# Antibody Fv variants against small ribosomal subunit protein bS16

The target is small ribosomal subunit protein bS16 from the Terrabacteria group.

Target sequence, possibly a single domain of the protein: MAVKIRLKRMGAKKKPFYRIVVADSRSPRDGRFIETIGTYNPVAEPAEIKIDEELALKWLQNGAKPSDTRSLLSKQGLLEKFHNLKYGK

Starting antibody Fv, numbered sequentially along each chain: VH: QVQLVQSGAEVKKPGASVKVSCKASGYTSDFTRMNWMRQAPGQGLEWMGWINPDLGVTTYADKFQGRVTFTLDTSISTAYMELSRLRSDDTAVYYCAREIADKITGALAKWGQGTLVTVSS VL: DVVMTQSPLSLPVTLGQPASISCRSSQSLLHSNGNNYLHWYLQKPGQSPQLLIYLASNRGWGVPDRFSGSGSGTDFTLKISRVEAEDVGVYYCMQTFQGPRTFGQGTKLEIK

The two are predicted to dock like this:
Amino acid sequence: MAVKIRLKRMGAKKKPFYRIVVADSRSPRDGRFIETIGTYNPVAEPAEIKIDEELALKWLQNGAKPSDTRSLLSKQGLLEKFHNLKYGK
Amino acid sequence: QVQLVQSGAEVKKPGASVKVSCKASGYTSDFTRMNWMRQAPGQGLEWMGWINPDLGVTTYADKFQGRVTFTLDTSISTAYMELSRLRSDDTAVYYCAREIADKITGALAKWGQGTLVTVSS
Amino acid sequence: DVVMTQSPLSLPVTLGQPASISCRSSQSLLHSNGNNYLHWYLQKPGQSPQLLIYLASNRGWGVPDRFSGSGSGTDFTLKISRVEAEDVGVYYCMQTFQGPRTFGQGTKLEIK
């Protein structure tokens, strides 16, 4: 099963706010997602990123692919942590 | 490794608009924010805002809100800054700069060479 | 807006001697994550600025170890242990703690 970690836009037009969600990549465009693993406020200064690290690593280990979230996960050090867990096993 | 190459100098009359380009070459796609600054002759640096290329989200300093627009053409890896209703005190060198890619700090790792915009009647 | 105040504004230095530049902010730049959102740049004559120090104390890529940054909260210092001819230019501090992002007014370092 192909699942993706992606951004879901929330908030007003001039106040962007995002949820970081896990969704089935094969799902039709019905907007369903499996669960929320964090939030991202890109206009906050400094930018505000809140990720449930345990939950994010669990999904990455289960094969979830970052799509538009790859840069965010990398900047938080989560992709490095995932690589270290996978390589060390 | 990433280089930012800006468009050439411009001379404008008051009331006109200017559009400065900033092309990333040697680009690694990591969607790091592009900031715009200016520096009036003999003066310090002034931040104008940034664009997030991943999201197309922009932030403008209040001083420039309503006069400046940042855009991005991802097909040619080029960011643009357009400043309208120019006045003589808009005469400055305009810089694009890209933030550090490995952390979200706001620190400006790579700068374009600058574009002189002269506004004179 | 956060006001950034540099001192001195002009800094004549003898080659090989140390130099120190102060930057003070009108409010704390220390975030609850432990980072100070304060950065240092050098603008050499006729060039665009280049990053020296980020988050108060981290050297940017390729920056010689004679450059160091310190400080926390409202008071920050850039030090050059032994000034070289290539260090001539204008030094700027910048904060990214609160919008709008703001720079200090600059410190011009010259060889006397």

All structures and outcomes here are computed predictions, and none has been tested by experiment.

## Step 1: heavy-chain W50I and I100Y

Heavy-chain W50I in CDR-H2 and I100Y in CDR-H3 together send computed binding far below that of the starting design. Before the changes, W50 rests against target V43, while I100 has no stable contact with the target.

The variant cannot be placed on the target with confidence, so its contacts are unknown. Isoleucine may fail to cover the surface that the broad tryptophan ring covers, or tyrosine may disturb the shape of CDR-H3. The starting design remains the parent sequence, the one on which further changes are made.

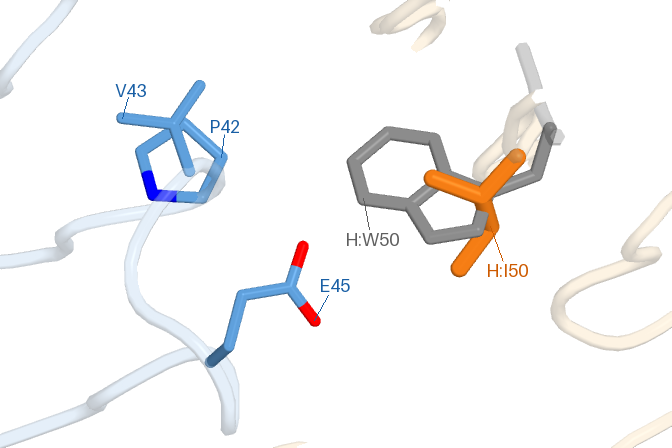
Heavy-chain W50I, with the old side chain in gray, the new one in orange, and target P42, V43 and E45 in blue. In every panel, a dashed line is a polar contact in that particular model; the discussion ignores those that don't recur across predictions.

## Step 2: heavy-chain I104D and light-chain H31N

With heavy-chain I104D in CDR-H3 and light-chain H31N in CDR-L1, computed binding goes down sharply. In the parent sequence, heavy-chain I104 nestles against target A47, I49 and K75, and light-chain H31 lies against target P46.

No reliable binding arrangement emerges for the variant. Aspartate might seem a good partner for target K75, but it also puts a charge beside the nonpolar A47 and I49, where shedding water is likely to be costly. Losing the histidine ring next to the proline may add to the damage. Neither change is kept.

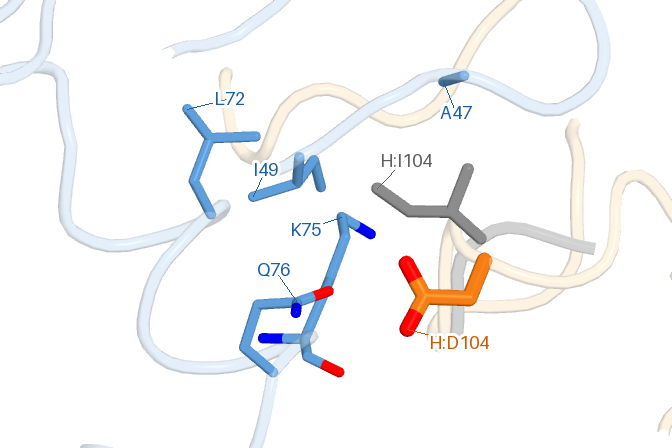
Heavy-chain I104D, overlaid on the pose of the parent sequence, with target A47, I49, L72, K75 and Q76.

## Step 3: heavy-chain V57I and I104D

Pairing heavy-chain V57I in CDR-H2 with I104D also brings computed binding down steeply. V57 ordinarily touches target P16, and I104 covers the patch around target I49, but the variant's position on the target is too uncertain to assign new contacts.

V57I adds only a methylene group, and I104D has now accompanied a large loss with two different partners. The aspartate is the likelier cause, although it is not tested alone. The parent sequence stays as it is.

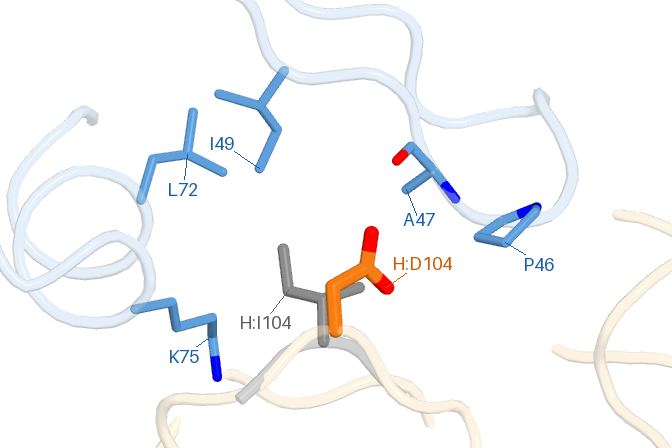
Heavy-chain I104D, superimposed on the pose of the parent sequence, near target P46, A47, I49, L72 and K75.

## Step 4: heavy-chain R33K and light-chain F97N

This step combines heavy-chain R33K in CDR-H1 with light-chain F97N in CDR-L3, and computed binding goes up. Heavy-chain R33 only grazes target P42, E45 and A47, whereas K33 donates a hydrogen bond to the backbone of P42. The shorter lysine may place its charged tip better for that carbonyl.

Light-chain position 97 makes only marginal contact with target E45 and P46 as either residue. However, light-chain R101, already in a salt bridge with E45, now also packs against it, perhaps because the smaller asparagine leaves more room. Either change could account for the gain, and both enter the parent sequence.

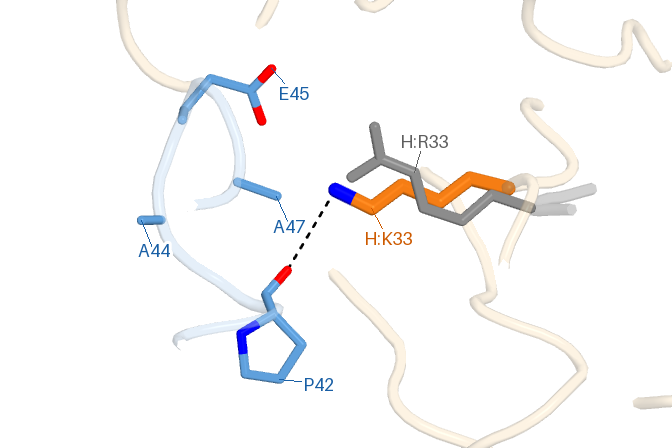
Heavy-chain R33K beside target P42, A44, E45 and A47.

## Step 5: heavy-chain D102S and light-chain R101W

Heavy-chain D102S in CDR-H3 and light-chain R101W in CDR-L3 produce a large drop in computed binding. Heavy-chain D102 merely brushes target K75, while light-chain R101 lies along target E45 and pairs with its charge.

The variant has no dependable pose. Tryptophan cannot replace the positive charge of arginine, so loss of the salt bridge is a plausible explanation, though the serine may contribute. Both changes are set aside.

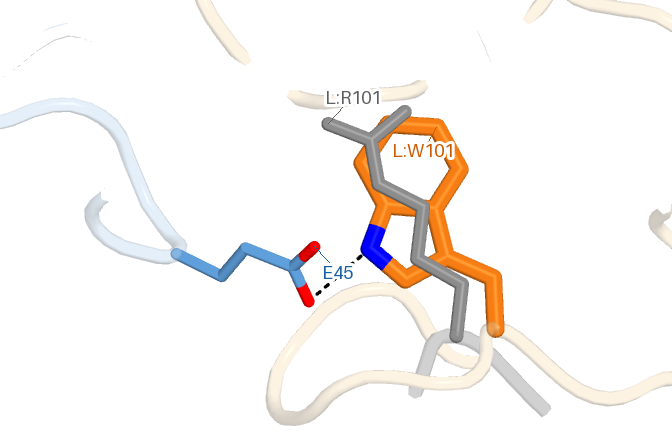
Light-chain R101W with target E45.

## Step 6: heavy-chain D30S and W50Y

When heavy-chain D30S in CDR-H1 is joined by W50Y, computed binding falls a long way. In the parent sequence, D30 forms a backbone hydrogen bond to target K75 and W50 sits on target V43. The variant does not settle convincingly on the target.

Serine could in principle keep a backbone bond, which puts more suspicion on W50Y. Together with step 1, this suggests that neither an aliphatic residue nor a smaller ring stands in for tryptophan, but a second change clouds each comparison. The parent sequence is retained.

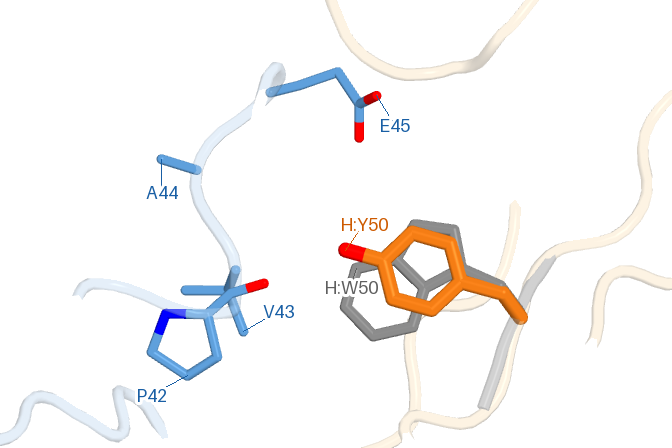
Heavy-chain W50Y, laid over the pose of the parent sequence, with target P42, V43, A44 and E45.

## Step 7: heavy-chain F31N and A101S

Heavy-chain F31N in CDR-H1 and A101S in CDR-H3 raise computed binding. F31 spreads across target L7, Y40, D68 and L72. N31 keeps only the packing on L72, but adds a hydrogen bond to target S71 in the same helix. Heavy-chain position 101 makes its backbone hydrogen bond to target K75 as either alanine or serine.

A small polar residue may suit the surroundings of target D68 and S71 better than a phenyl ring, even though it covers less surface. The serine could also help by influencing its loop, so the credit belongs to the pair. Both are carried forward.

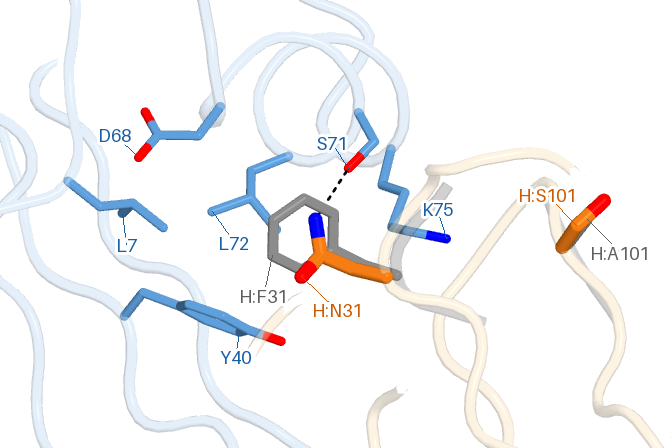
Heavy-chain F31N and A101S among target L7, Y40, D68, S71, L72 and K75.

## Step 8: heavy-chain T59Y and S101E

After heavy-chain T59Y in CDR-H2 and S101E in CDR-H3, computed binding goes down. T59 is in glancing contact with target V43, and the larger tyrosine only skims V43 and E45. E101 keeps the backbone hydrogen bond to target K75, but gains no salt bridge despite the complementary charge.

Elsewhere, heavy-chain W50 gains a hydrogen bond to target E45, and heavy-chain D30 loses its backbone bond to K75. That exchange does not clearly explain the decline, though an unpaired glutamate may carry a cost. Neither change is adopted.

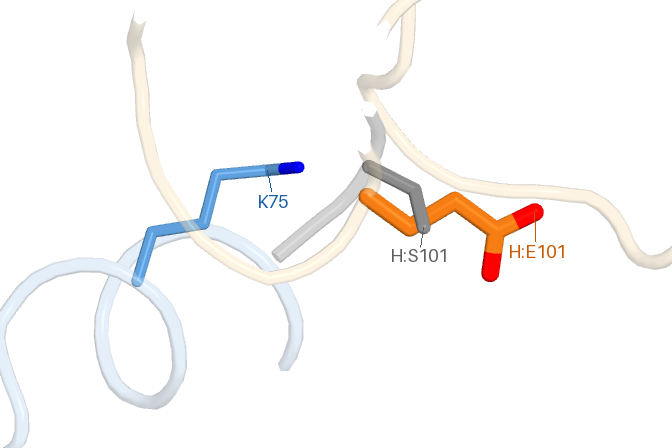
Heavy-chain S101E next to target K75.

## Step 9: heavy-chain N52L

On its own, heavy-chain N52L in CDR-H2 moves computed binding up. N52 hydrogen bonds to target Y40 in the starting design, but in the current parent sequence it hardly reaches that residue. L52 instead packs against target P42, while heavy-chain L55 gives up its own contact with the proline.

The likely benefit is that an underused polar group becomes a nonpolar one of similar size, well matched to the proline ring. Here the gain can be assigned to a single change, and N52L joins the parent sequence.

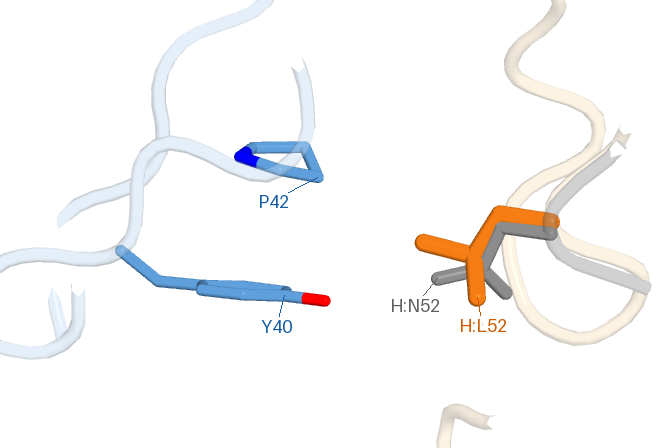
Heavy-chain N52L with target Y40 and P42.

## Step 10: heavy-chain K33L and light-chain H31M

Heavy-chain K33L with light-chain H31M takes computed binding far down. Leucine cannot donate the hydrogen bond that heavy-chain K33 makes to the backbone of target P42. Methionine, meanwhile, puts a flexible chain where the flat ring of light-chain H31 meets target P46.

Either loss could matter, and there is no trustworthy structure of the variant complex to help separate them. Both changes are dropped.

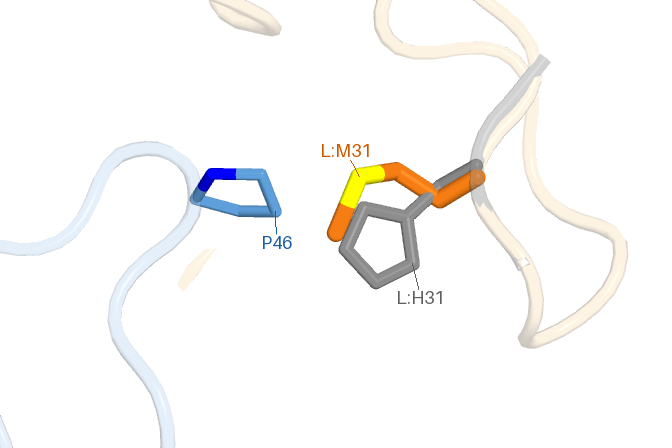
Light-chain H31M, placed onto the pose of the parent sequence, beside target P46.

## Step 11: heavy-chain L52W

The single change heavy-chain L52W drives computed binding sharply down. L52 fits against target P42, whereas with tryptophan the antibody finds no well-defined position on the target.

Leucine improves on asparagine here, so the position appears to favor a nonpolar side chain only up to a certain size. The rigid indole probably crowds the target loop or neighboring antibody residues. L52 stays in the parent sequence.

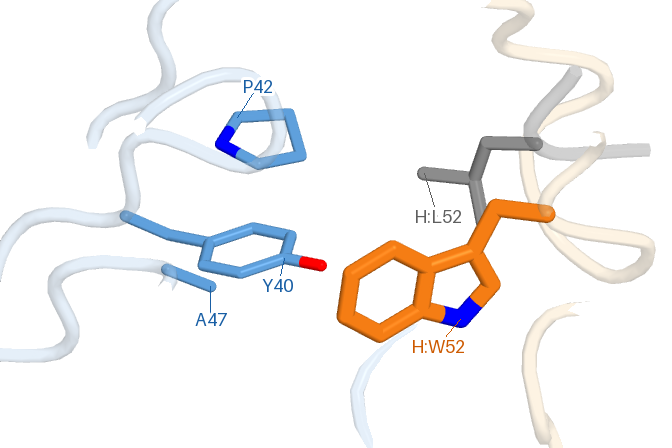
Heavy-chain L52W near target Y40, P42 and A47.

## Step 12: heavy-chain K33M and light-chain Y37M

With heavy-chain K33M and the CDR-L1 change light-chain Y37M, computed binding goes down by a wide margin. In the parent sequence, heavy-chain K33 bonds to the backbone of target P42 and light-chain Y37 leans on target P46. The variant's placement is too doubtful to interpret.

Methionine resembles lysine in shape but lacks its amino group, and it offers no aromatic face to a proline. As in step 10, a hydrogen bond donor and a ring disappear together, so their separate importance is unresolved. The parent sequence is unchanged.

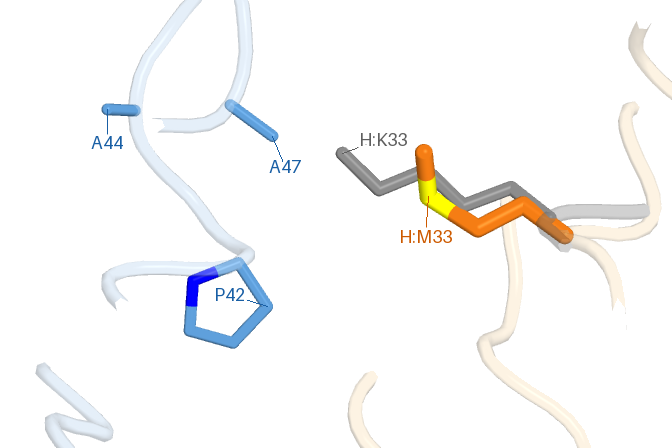
Heavy-chain K33M, overlaid on the pose of the parent sequence, with target P42, A44 and A47.

## Step 13: heavy-chain D102W

Heavy-chain D102W leaves computed binding about where it is. Aspartate makes only faint contact with target K75, and tryptophan does little more with S74 and K75.

Tolerance of so large a difference in size and charge suggests that this side chain points mostly toward solvent. It also strengthens the inference that light-chain R101W is the damaging change in step 5. The parent sequence keeps D102.

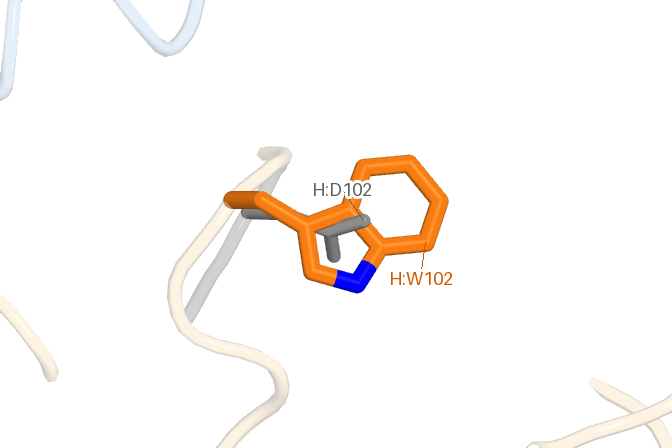
Heavy-chain D102W, with no target residue near enough to be drawn.

## Step 14: heavy-chain N31Q

Under heavy-chain N31Q, computed binding holds roughly level. The longer glutamine still rests on target L72, but loses the hydrogen bond that asparagine makes to target S71.

That bond therefore seems dispensable, which argues against treating it as the explanation for step 7. What the two amides share is polarity and contact with L72. The change is not carried forward.

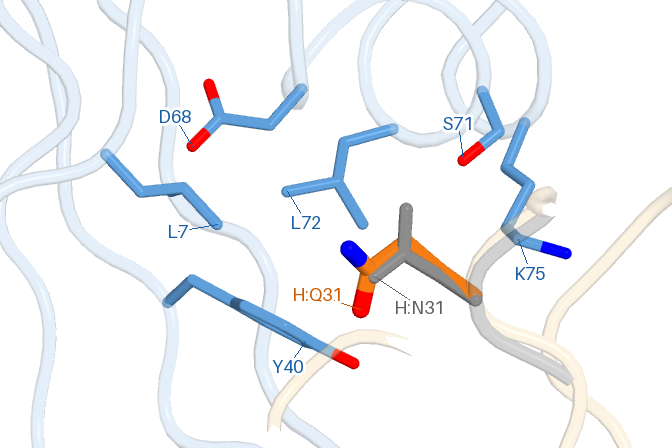
Heavy-chain N31Q among target L7, Y40, D68, S71, L72 and K75.

## Step 15: heavy-chain D30Q and light-chain H31R

Combining heavy-chain D30Q with light-chain H31R lowers computed binding greatly. Light-chain R31 keeps the histidine's contact with target P46 and adds a hydrogen bond to the backbone of E45, but the antibody shifts on the target. Heavy-chain Q30 makes no lasting contact, whereas D30 has backbone hydrogen bonds to target S71 and K75.

Heavy-chain N31 moves from target S71 and L72 to L7 and Y18, heavy-chain S101 loses its bond to target K75, and heavy-chain D54 meets target R9. The new contacts apparently do not compensate for the loosened hold on the helix. Either change could cause the shift, and neither is kept.

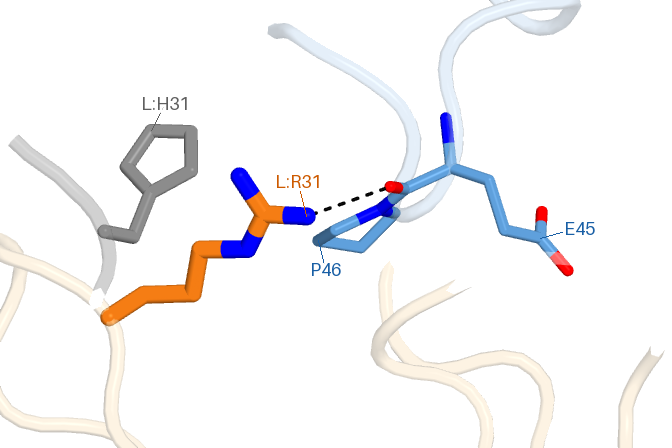
Light-chain H31R with target E45 and P46.

## Heavy-chain F31N, R33K, N52L and A101S with light-chain F97N

The best design in the series is the parent sequence from step 9. Its computed binding is far above that of the starting design, and its interface is predicted with moderate confidence.

Its sequence is: VH: QVQLVQSGAEVKKPGASVKVSCKASGYTSDNTKMNWMRQAPGQGLEWMGWILPDLGVTTYADKFQGRVTFTLDTSISTAYMELSRLRSDDTAVYYCAREISDKITGALAKWGQGTLVTVSS VL: DVVMTQSPLSLPVTLGQPASISCRSSQSLLHSNGNNYLHWYLQKPGQSPQLLIYLASNRGWGVPDRFSGSGSGTDFTLKISRVEAEDVGVYYCMQTNQGPRTFGQGTKLEIK

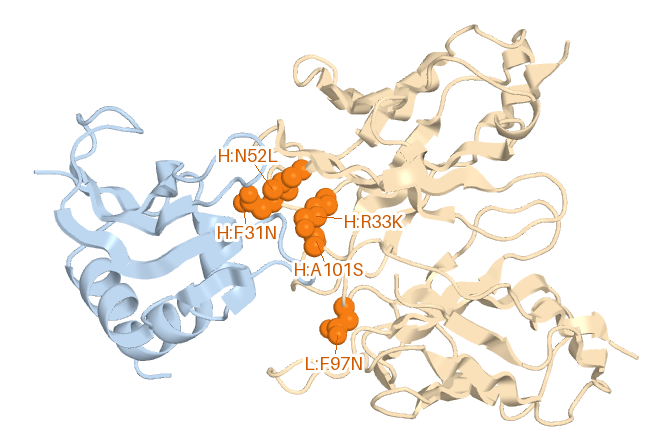
The whole complex, with the target in pale blue, the antibody in pale orange, and side chains that differ from the starting design as orange spheres.

## What this target wants from a binder

The predictions favor a close fit around the target loop from P42 to P46. The clearest preference is for a medium-sized nonpolar residue at heavy-chain 52, with leucine against P42. Paired changes also point to a lysine at heavy-chain 33 for the P42 backbone, tryptophan at heavy-chain 50 over P42 and V43, and the positive charge of light-chain R101 at E45. The rings of light-chain H31 and Y37 appear to suit P46.

Along the target helix, the favored arrangement keeps backbone hydrogen bonds from heavy-chain D30 to S71 and K75, and from heavy-chain S101 to K75. Asparagine and glutamine serve about equally at heavy-chain 31, against L72. Heavy-chain I104 supplies a nonpolar side chain for target A47, I49 and K75. Heavy-chain L55 covers target L7, Y18 and Y40, and heavy-chain V57 covers P16, though no variant isolates the needs of either position.

The predictions disfavor tryptophan at heavy-chain 52 and, less certainly, acidic residues at heavy-chain 101 or 104, despite the nearby target K75. They also disfavor variants that trade heavy-chain K33 and a ring beside P46 for aliphatic residues, or that gain contacts at the expense of the helix. Extra bulk at heavy-chain 102 is tolerated but brings no computed gain.